# Shaping a minibinder for a Salinimicrobium ferritin-like protein

Target sequence: MKTTRESAKERSHDQVVHCLQVLLEKNYDAAKDYKIAVERAENNDLKQFLKKQVVRRDHYTTELDKLIHSLNAKPKEKGSLTGSLHRTWLNLKSSIGKDTDQTLLKECLQGEKQSIEEYEDKLSKHKIPPHIKEVLQRQLKEMRSTYENVKSMEDIPTGQV

Starting binder sequence: SEVERALERIAADLREIFADEPDAEVRRKLAIERRQLEELGPPPEVVRLMTQVLDDFAEERLN

Predicted complex (target, then binder):
Amino acid sequence: MKTTRESAKERSHDQVVHCLQVLLEKNYDAAKDYKIAVERAENNDLKQFLKKQVVRRDHYTTELDKLIHSLNAKPKEKGSLTGSLHRTWLNLKSSIGKDTDQTLLKECLQGEKQSIEEYEDKLSKHKIPPHIKEVLQRQLKEMRSTYENVKSMEDIPTGQV
Amino acid sequence: SEVERALERIAADLREIFADEPDAEVRRKLAIERRQLEELGPPPEVVRLMTQVLDDFAEERLN
């Protein structure tokens, strides 16, 4: 018979694995979102910035894969249907609208904001082992920096383009 | 056309996302997305076209 302490450890382990799987899915969706944005971006500097975000998000998925494996679980290495439908609408919006780069910047801001909120939610609601917490906090810090960079790009006047 | 390419992307993503999923999960996730598609923000005609792609996939996979 399992003790109360043993049952609590199993629930905590399962919750940590679940948290990592949710964050992994979010990062797969984000990487795919940035790939579409790269294809649609018109300004070369923006295109290069977006390529860096694809690399960053792919790196997060690799780190999360390793953490999930270290917990003796199998990573769910795929995005969501919700993400696919969102990307499809984003692709259509950006292909037929004016000011494509502004549309992409707004979507990047929203995507980074949603990821930041998801990381903050998981870090605040769960007792995450210190070595995993350090990885997630570094990723979160980088996402906050990216959010501020994109926000500063959006503030640049667009009437001259 | 851009709309045709967008619809083909959804169809391709459905095949990838559900390649190893049991039919019960496919049914559940498609039902959820069907109900929430309007909140995504597209015009009603685009919602209708996206919904048709989901329905066609469901017919082929689950029947």

The target is a ferritin-like domain-containing protein from Salinimicrobium, and the binder is a 63-residue miniprotein of three helices. All structures and binding effects described here are computed predictions, and experiments might show something different.

The site runs from a target loop, K78 to L81, into a helix that displays L85, T88, W89 and L92. Binder helix 1 lies along it, with A6 against target L92, I10 against target L85 and T88, and D13 hydrogen-bonded to target S84. Binder L14, I17, F18 and L54 gather around target L81, while binder L40, P42, P43 and M50 meet target W89. In helix 2, binder L37 rests on target L85 and binder E33 hydrogen-bonds to target T82. Salt bridges join binder E2 to target R40 and binder E21 to target K78.

Each mutant is made from the best design so far, called the parent, and compared with it. All changes are in the binder.

## V3S

The V3S mutant shows poorer predicted binding and is set aside. In the parent, V3 of helix 1 only grazes target L92, and the mutant cannot be placed reliably on the target. Serine may give up some useful nonpolar surface, though so light a contact hardly explains the loss.

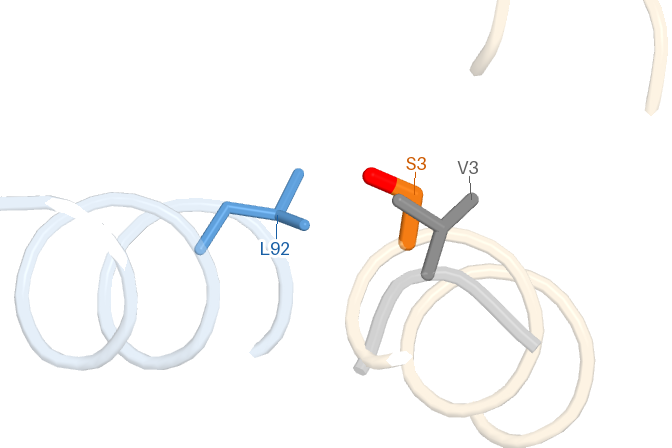
V3S beside target L92, with the old side chain in gray, the new one in orange and the target residue in blue. The close-ups each come from a single predicted structure, whose polar contacts are dashed; the text counts only contacts that most of the models share.

## L62F

With L62F in place, the binder is predicted to hold the target as before. Neither leucine nor phenylalanine makes a lasting target contact from this end of helix 3, so the aromatic ring apparently has nothing to bury itself against. The parent is kept.

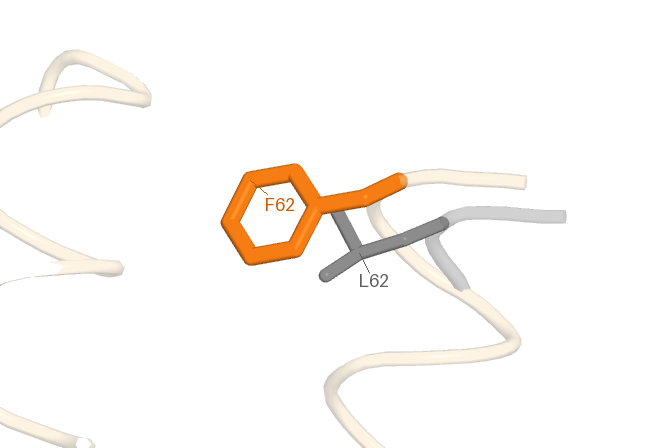
L62F, with no target residue near enough to be drawn.

## E16R

If E16R goes ahead, the parent is expected to be the better binder, so glutamate stays. E16, in helix 1, has no persistent partner on the target, and the mutant's bound position is uncertain. Reversing the charge could disturb the local electrostatics, but the contacts offer no direct explanation.

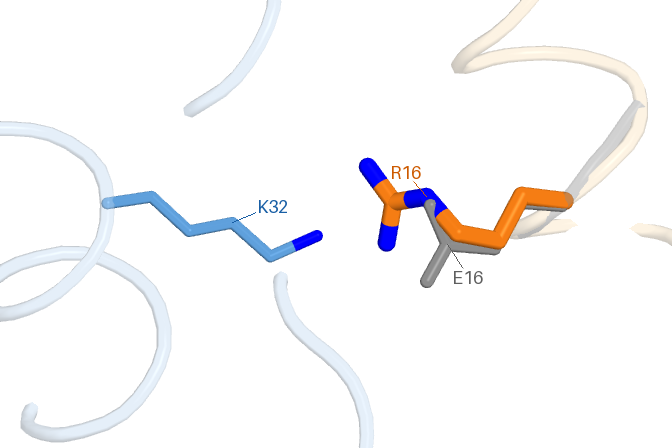
E16R laid onto the parent's pose, with target K32.

## L40M

Predicted affinity with L40M shows no real departure from that of the parent, which is retained. From helix 2, methionine covers target L85, H86 and W89 just as leucine does, and binder V46 now reaches target W89 as well. One nonpolar side chain seems simply to stand in for another of similar size.

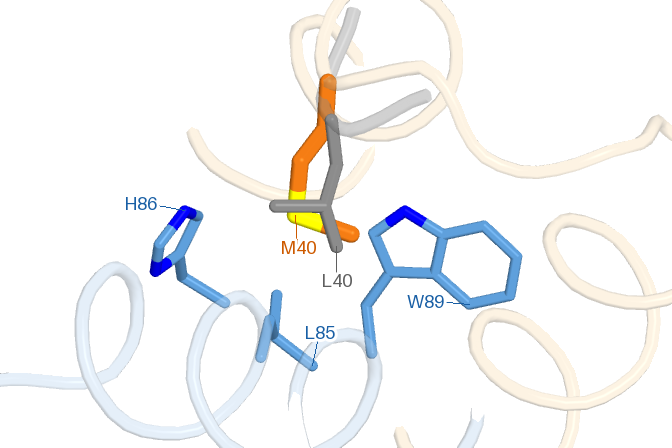
L40M with target L85, H86 and W89.

## V3H and R9A

If V3H and R9A are made together, the binder is predicted to bind worse, and neither is kept. Both lie in helix 1, where V3 brushes target L92 and R9 has no regular target contact. The mutant yields no dependable model of the complex. The result echoes V3S, but the effect of histidine cannot be separated from the loss of arginine.

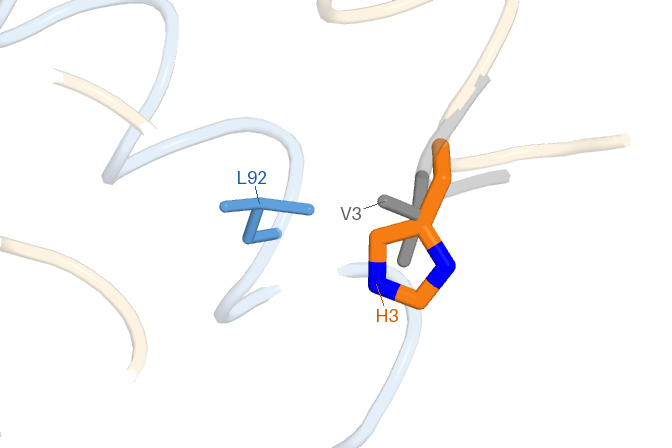
V3H with target L92.

## I10V and F18V

The mutant carrying I10V and F18V shows far poorer predicted binding and is discarded. In the parent's helix 1, I10 presses on target L85 and T88, and F18 on target L81; the mutant finds no convincing placement. Valine is still nonpolar but is smaller than either residue, so it probably leaves gaps in the packing. How the loss divides between the changes is unknown.

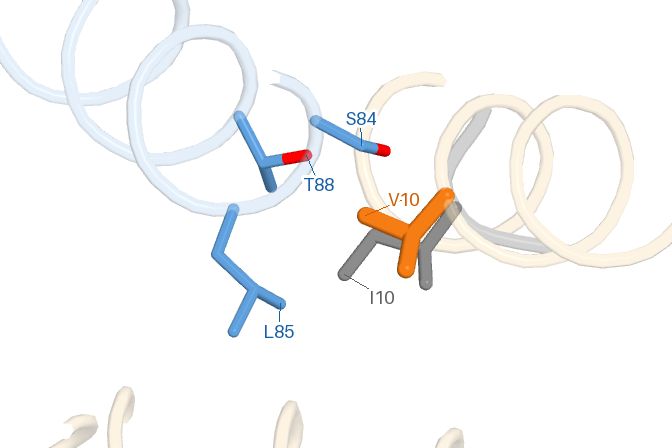
I10V with target S84, L85 and T88.

## E2D

Once E2D is introduced, the binder is modelled to bind about as before, and the parent stands. The shorter aspartate, at the start of helix 1, gives up the salt bridge to target R40 and only skims target L92 and S95. That bridge therefore seems to contribute little, as is common for charge pairs that must compete with water at the rim of an interface.

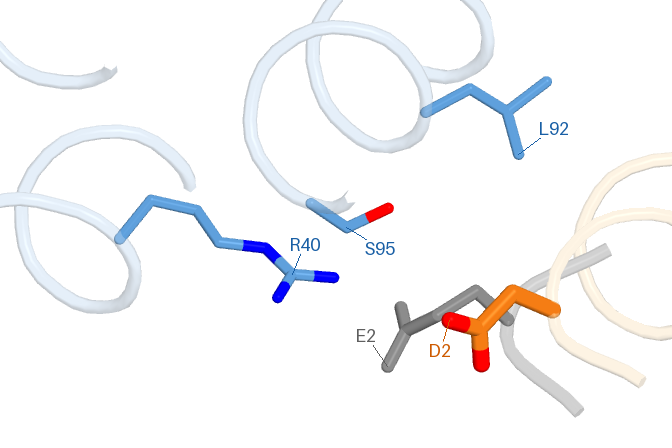
E2D with target R40, L92 and S95.

## A6G

With A6G, the parent is expected to be roughly matched as a binder, so the change is not adopted. Alanine in helix 1 sets its methyl group against target L92, whereas glycine has no side chain and makes only a glancing contact with target T88. In this parent, the methyl group appears dispensable.

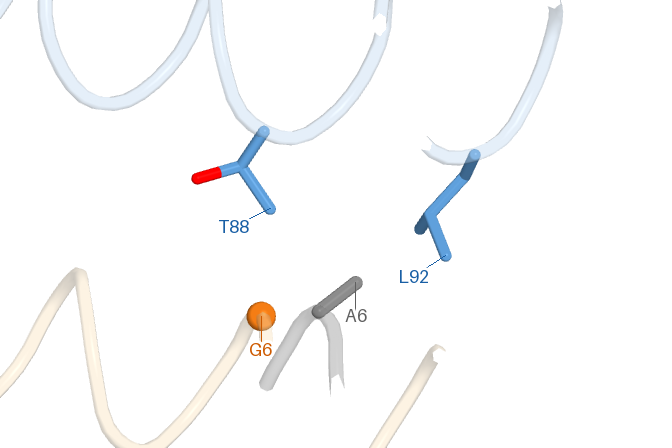
A6G with target T88 and L92.

## F18Q and L37Y

Predicted affinity with F18Q and L37Y declines steeply from the parent's, and both are dropped. Binder F18 normally covers target L81, and binder L37, in helix 2, covers target L85. No trustworthy bound arrangement emerges for the mutant. A polar amide and a bulky phenol may each fit poorly against these leucines, though neither is tested alone.

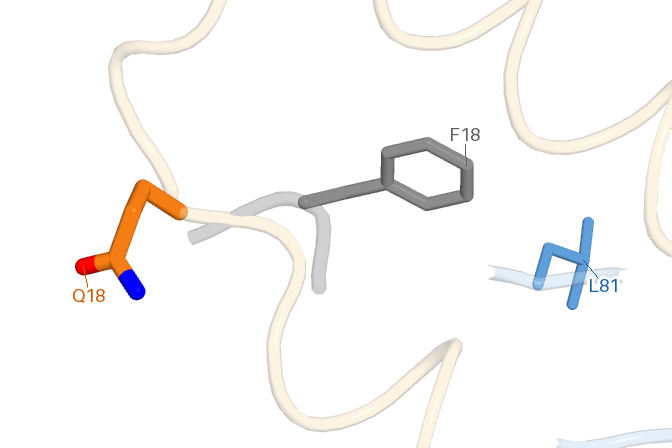
F18Q laid onto the parent's pose, with target L81.

## D13N

If D13N is made, the binder is expected to bind worse, so aspartate remains. D13, in helix 1, sits against target S84 and hydrogen-bonds to it, while the mutant's position on the target is unresolved. Asparagine has nearly the same shape but is neutral, which suggests that the charge or the stronger hydrogen-bond acceptance of the carboxylate matters.

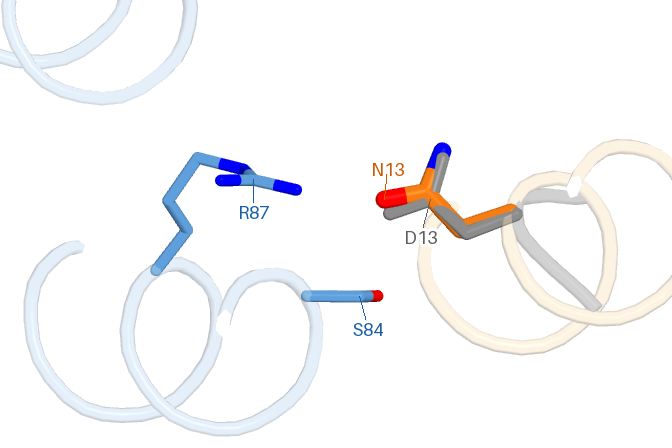
D13N laid onto the parent's pose, with target S84 and R87.

## D13Y

The D13Y mutant shows poorer computed binding and is also left behind. A large aromatic side chain replaces the compact partner of target S84, and the new contacts cannot be assigned with confidence. Bulk may play a part, but the simplest reading that covers both tyrosine and asparagine is that the carboxylate is missed.

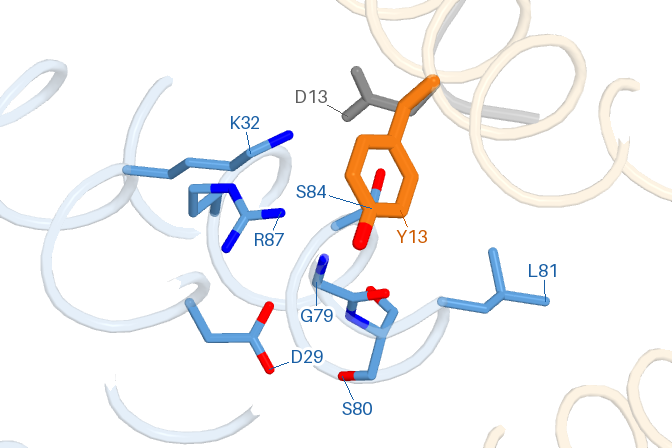
D13Y laid onto the parent's pose, with target residues including K32, L81, S84 and R87.

## D13N and P42I

Once D13N and P42I are combined, the binder is predicted to hold the target far more loosely, and the parent is kept. The changes affect both the hydrogen bond to target S84 and the loop proline that rests on target W89, and the mutant has no well-defined bound position. Because the loss is larger than with D13N alone, P42I probably adds harm, perhaps by loosening the loop or removing a ring suited to the flat face of tryptophan.

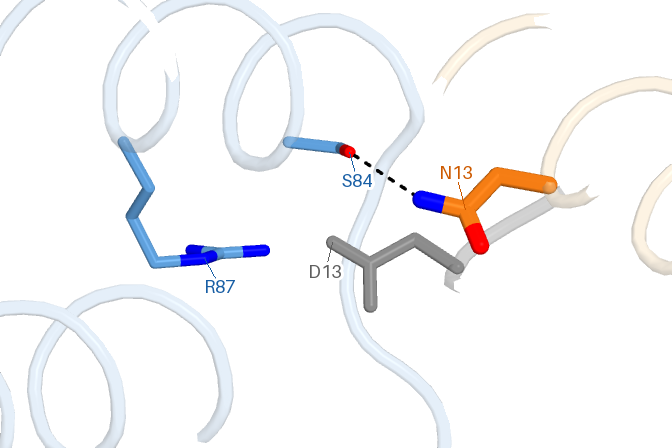
D13N with target S84 and R87.

## L14Q and V46L

If L14Q and V46L go ahead, the parent is predicted to be outperformed, and this mutant becomes the new parent. V46, in helix 3, has no consistent target contact, but the longer leucine reaches target W89 and L92. In helix 1, L14 fits against target L81, whereas glutamine only brushes it. Binder M50 also trades its contact with target T88 for one with L85.

Added nonpolar burial around target W89 and L92 is a plausible source of the gain. The changes arrive together, however, so neither can be given the credit.

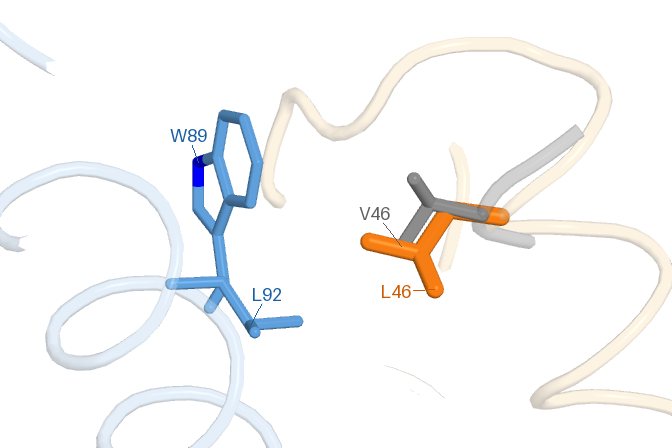
V46L with target W89 and L92.

## A6G on the L14Q and V46L background

Predicted affinity with A6G now improves on the parent's, and the change is carried forward. As before, position 6 loses its contact with target L92 and just grazes T88. This time, binder V3 settles against target L92 and binder M50 regains target T88.

With binder L46 now meeting target L92, removing the methyl group may let the neighbouring side chains fit more closely. A change that is neutral in one parent can thus be useful in another.

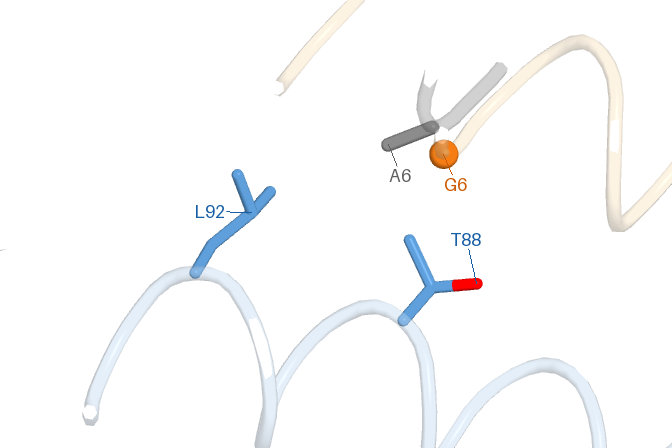
A6G with target T88 and L92.

## E38R

If E38R is made, the binder is expected to bind about equally well, so the parent is unchanged. Neither glutamate nor arginine engages the target in a sustained way from this position in helix 2, which probably explains why the charge reversal is tolerated.

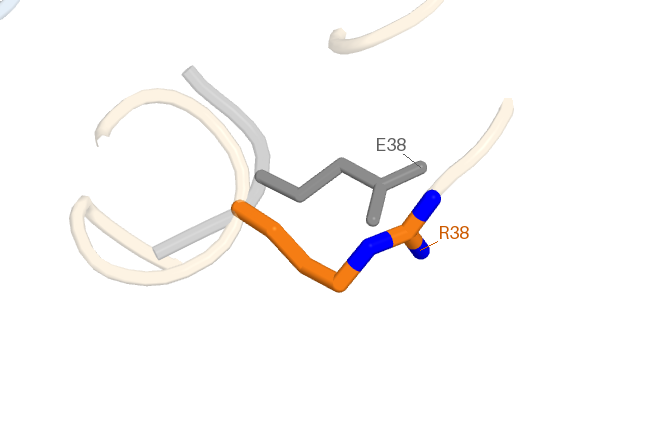
E38R, with no target residue close enough to appear.

## L40N

The L40N mutant shows essentially unchanged predicted binding, and leucine is retained. L40 lies against target L85, H86 and W89, whereas asparagine keeps no stable contact with the target. The contacts alone would suggest a loss and do not explain the result. Taken with L40M, it implies that this position contributes less than its place at the interface suggests.

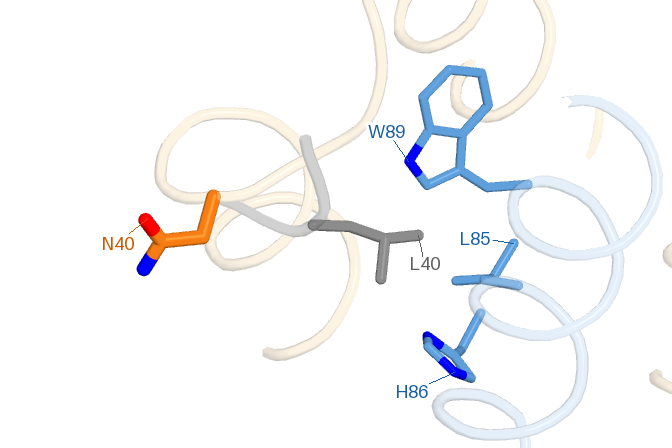
L40N with target L85, H86 and W89.

## E33A

Once E33A is introduced, the binder is predicted to bind more tightly, and the mutant becomes the parent. Glutamate in helix 2 lies across target L81, T82 and L85 and hydrogen-bonds to T82. Alanine touches only target L81, but binder Q36 now meets target T82 and takes over the hydrogen bond. The salt bridge between binder E21 and target K78, seen in the starting design, also reappears.

Holding a carboxylate beside leucines costs it some of its hydration. Alanine may avoid that cost while a neutral neighbour satisfies the threonine hydroxyl.

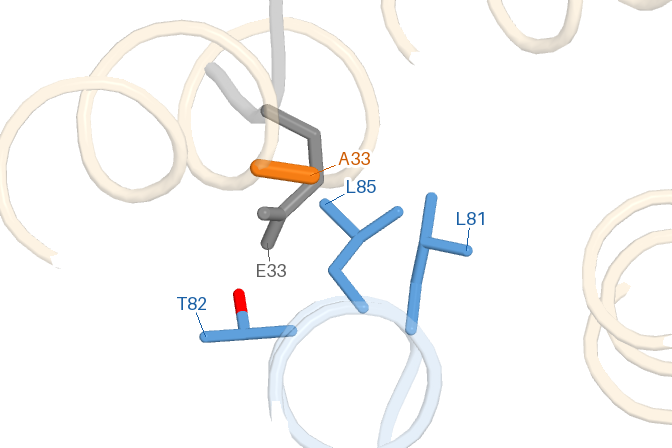
E33A with target L81, T82 and L85.

## G6H and I10H

If G6H and I10H go ahead, the parent is expected to be by far the better binder, and both are rejected. In helix 1, G6 lightly touches target T88 and I10 fits against target L85 and T88; the mutant cannot be positioned with any certainty. Polar rings on successive turns probably crowd this closely approaching face of the helix, although either change could dominate.

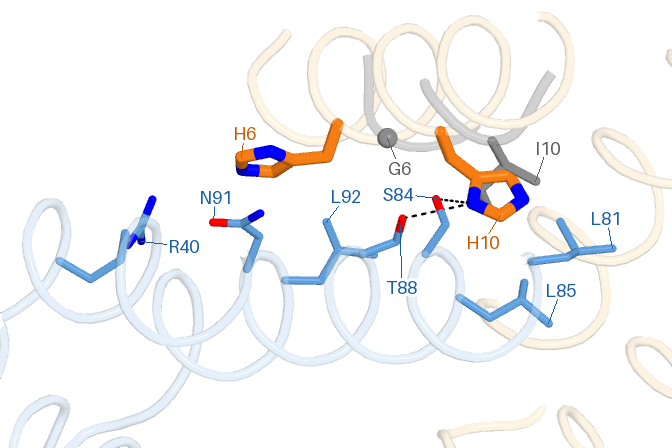
G6H and I10H with target residues including S84, L85, T88 and L92.

## The resulting design

The best design carries A6G, L14Q, E33A and V46L. It is predicted to bind far better than the starting design, and its interface is modelled with confidence.

Final binder sequence: SEVERGLERIAADQREIFADEPDAEVRRKLAIARRQLEELGPPPELVRLMTQVLDDFAEERLN

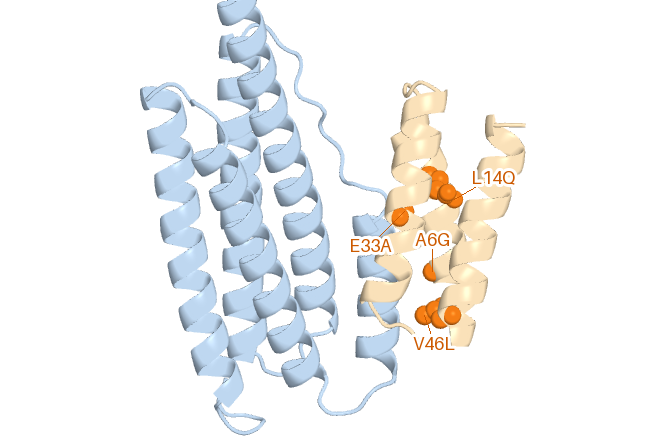
The whole final complex, with the target in pale blue, the binder in pale orange and the side chains that differ from the start as orange spheres.

## What this target wants from a binder

The predictions favor close nonpolar packing along target L81, L85, W89 and L92. Binder I17, F18, A33 and L54 surround target L81, with binder Q14 alongside, and binder I10, L37 and M50 cover target L85. Binder P42, P43 and L46 meet target W89, while binder V3 and L46 flank target L92. Leucine at binder position 46 is supported only in company with glutamine at 14, and glycine at 6 helps only once that pair is present.

Among polar contacts, the predictions favor aspartate at binder position 13 facing target S84. At position 33 they prefer a small, uncharged alanine to glutamate, leaving binder Q36 to hydrogen-bond with target T82. Binder positions 2, 38, 40 and 62 tolerate the replacements tried.

The changes to avoid in the binder are loss of the D13 carboxylate, serine at 3 and arginine at 16. The largest predicted losses come from paired changes involving I10, F18, L37 or P42. Their individual shares are uncertain, so the predictions favor preserving both the shape and the nonpolar character of these side chains.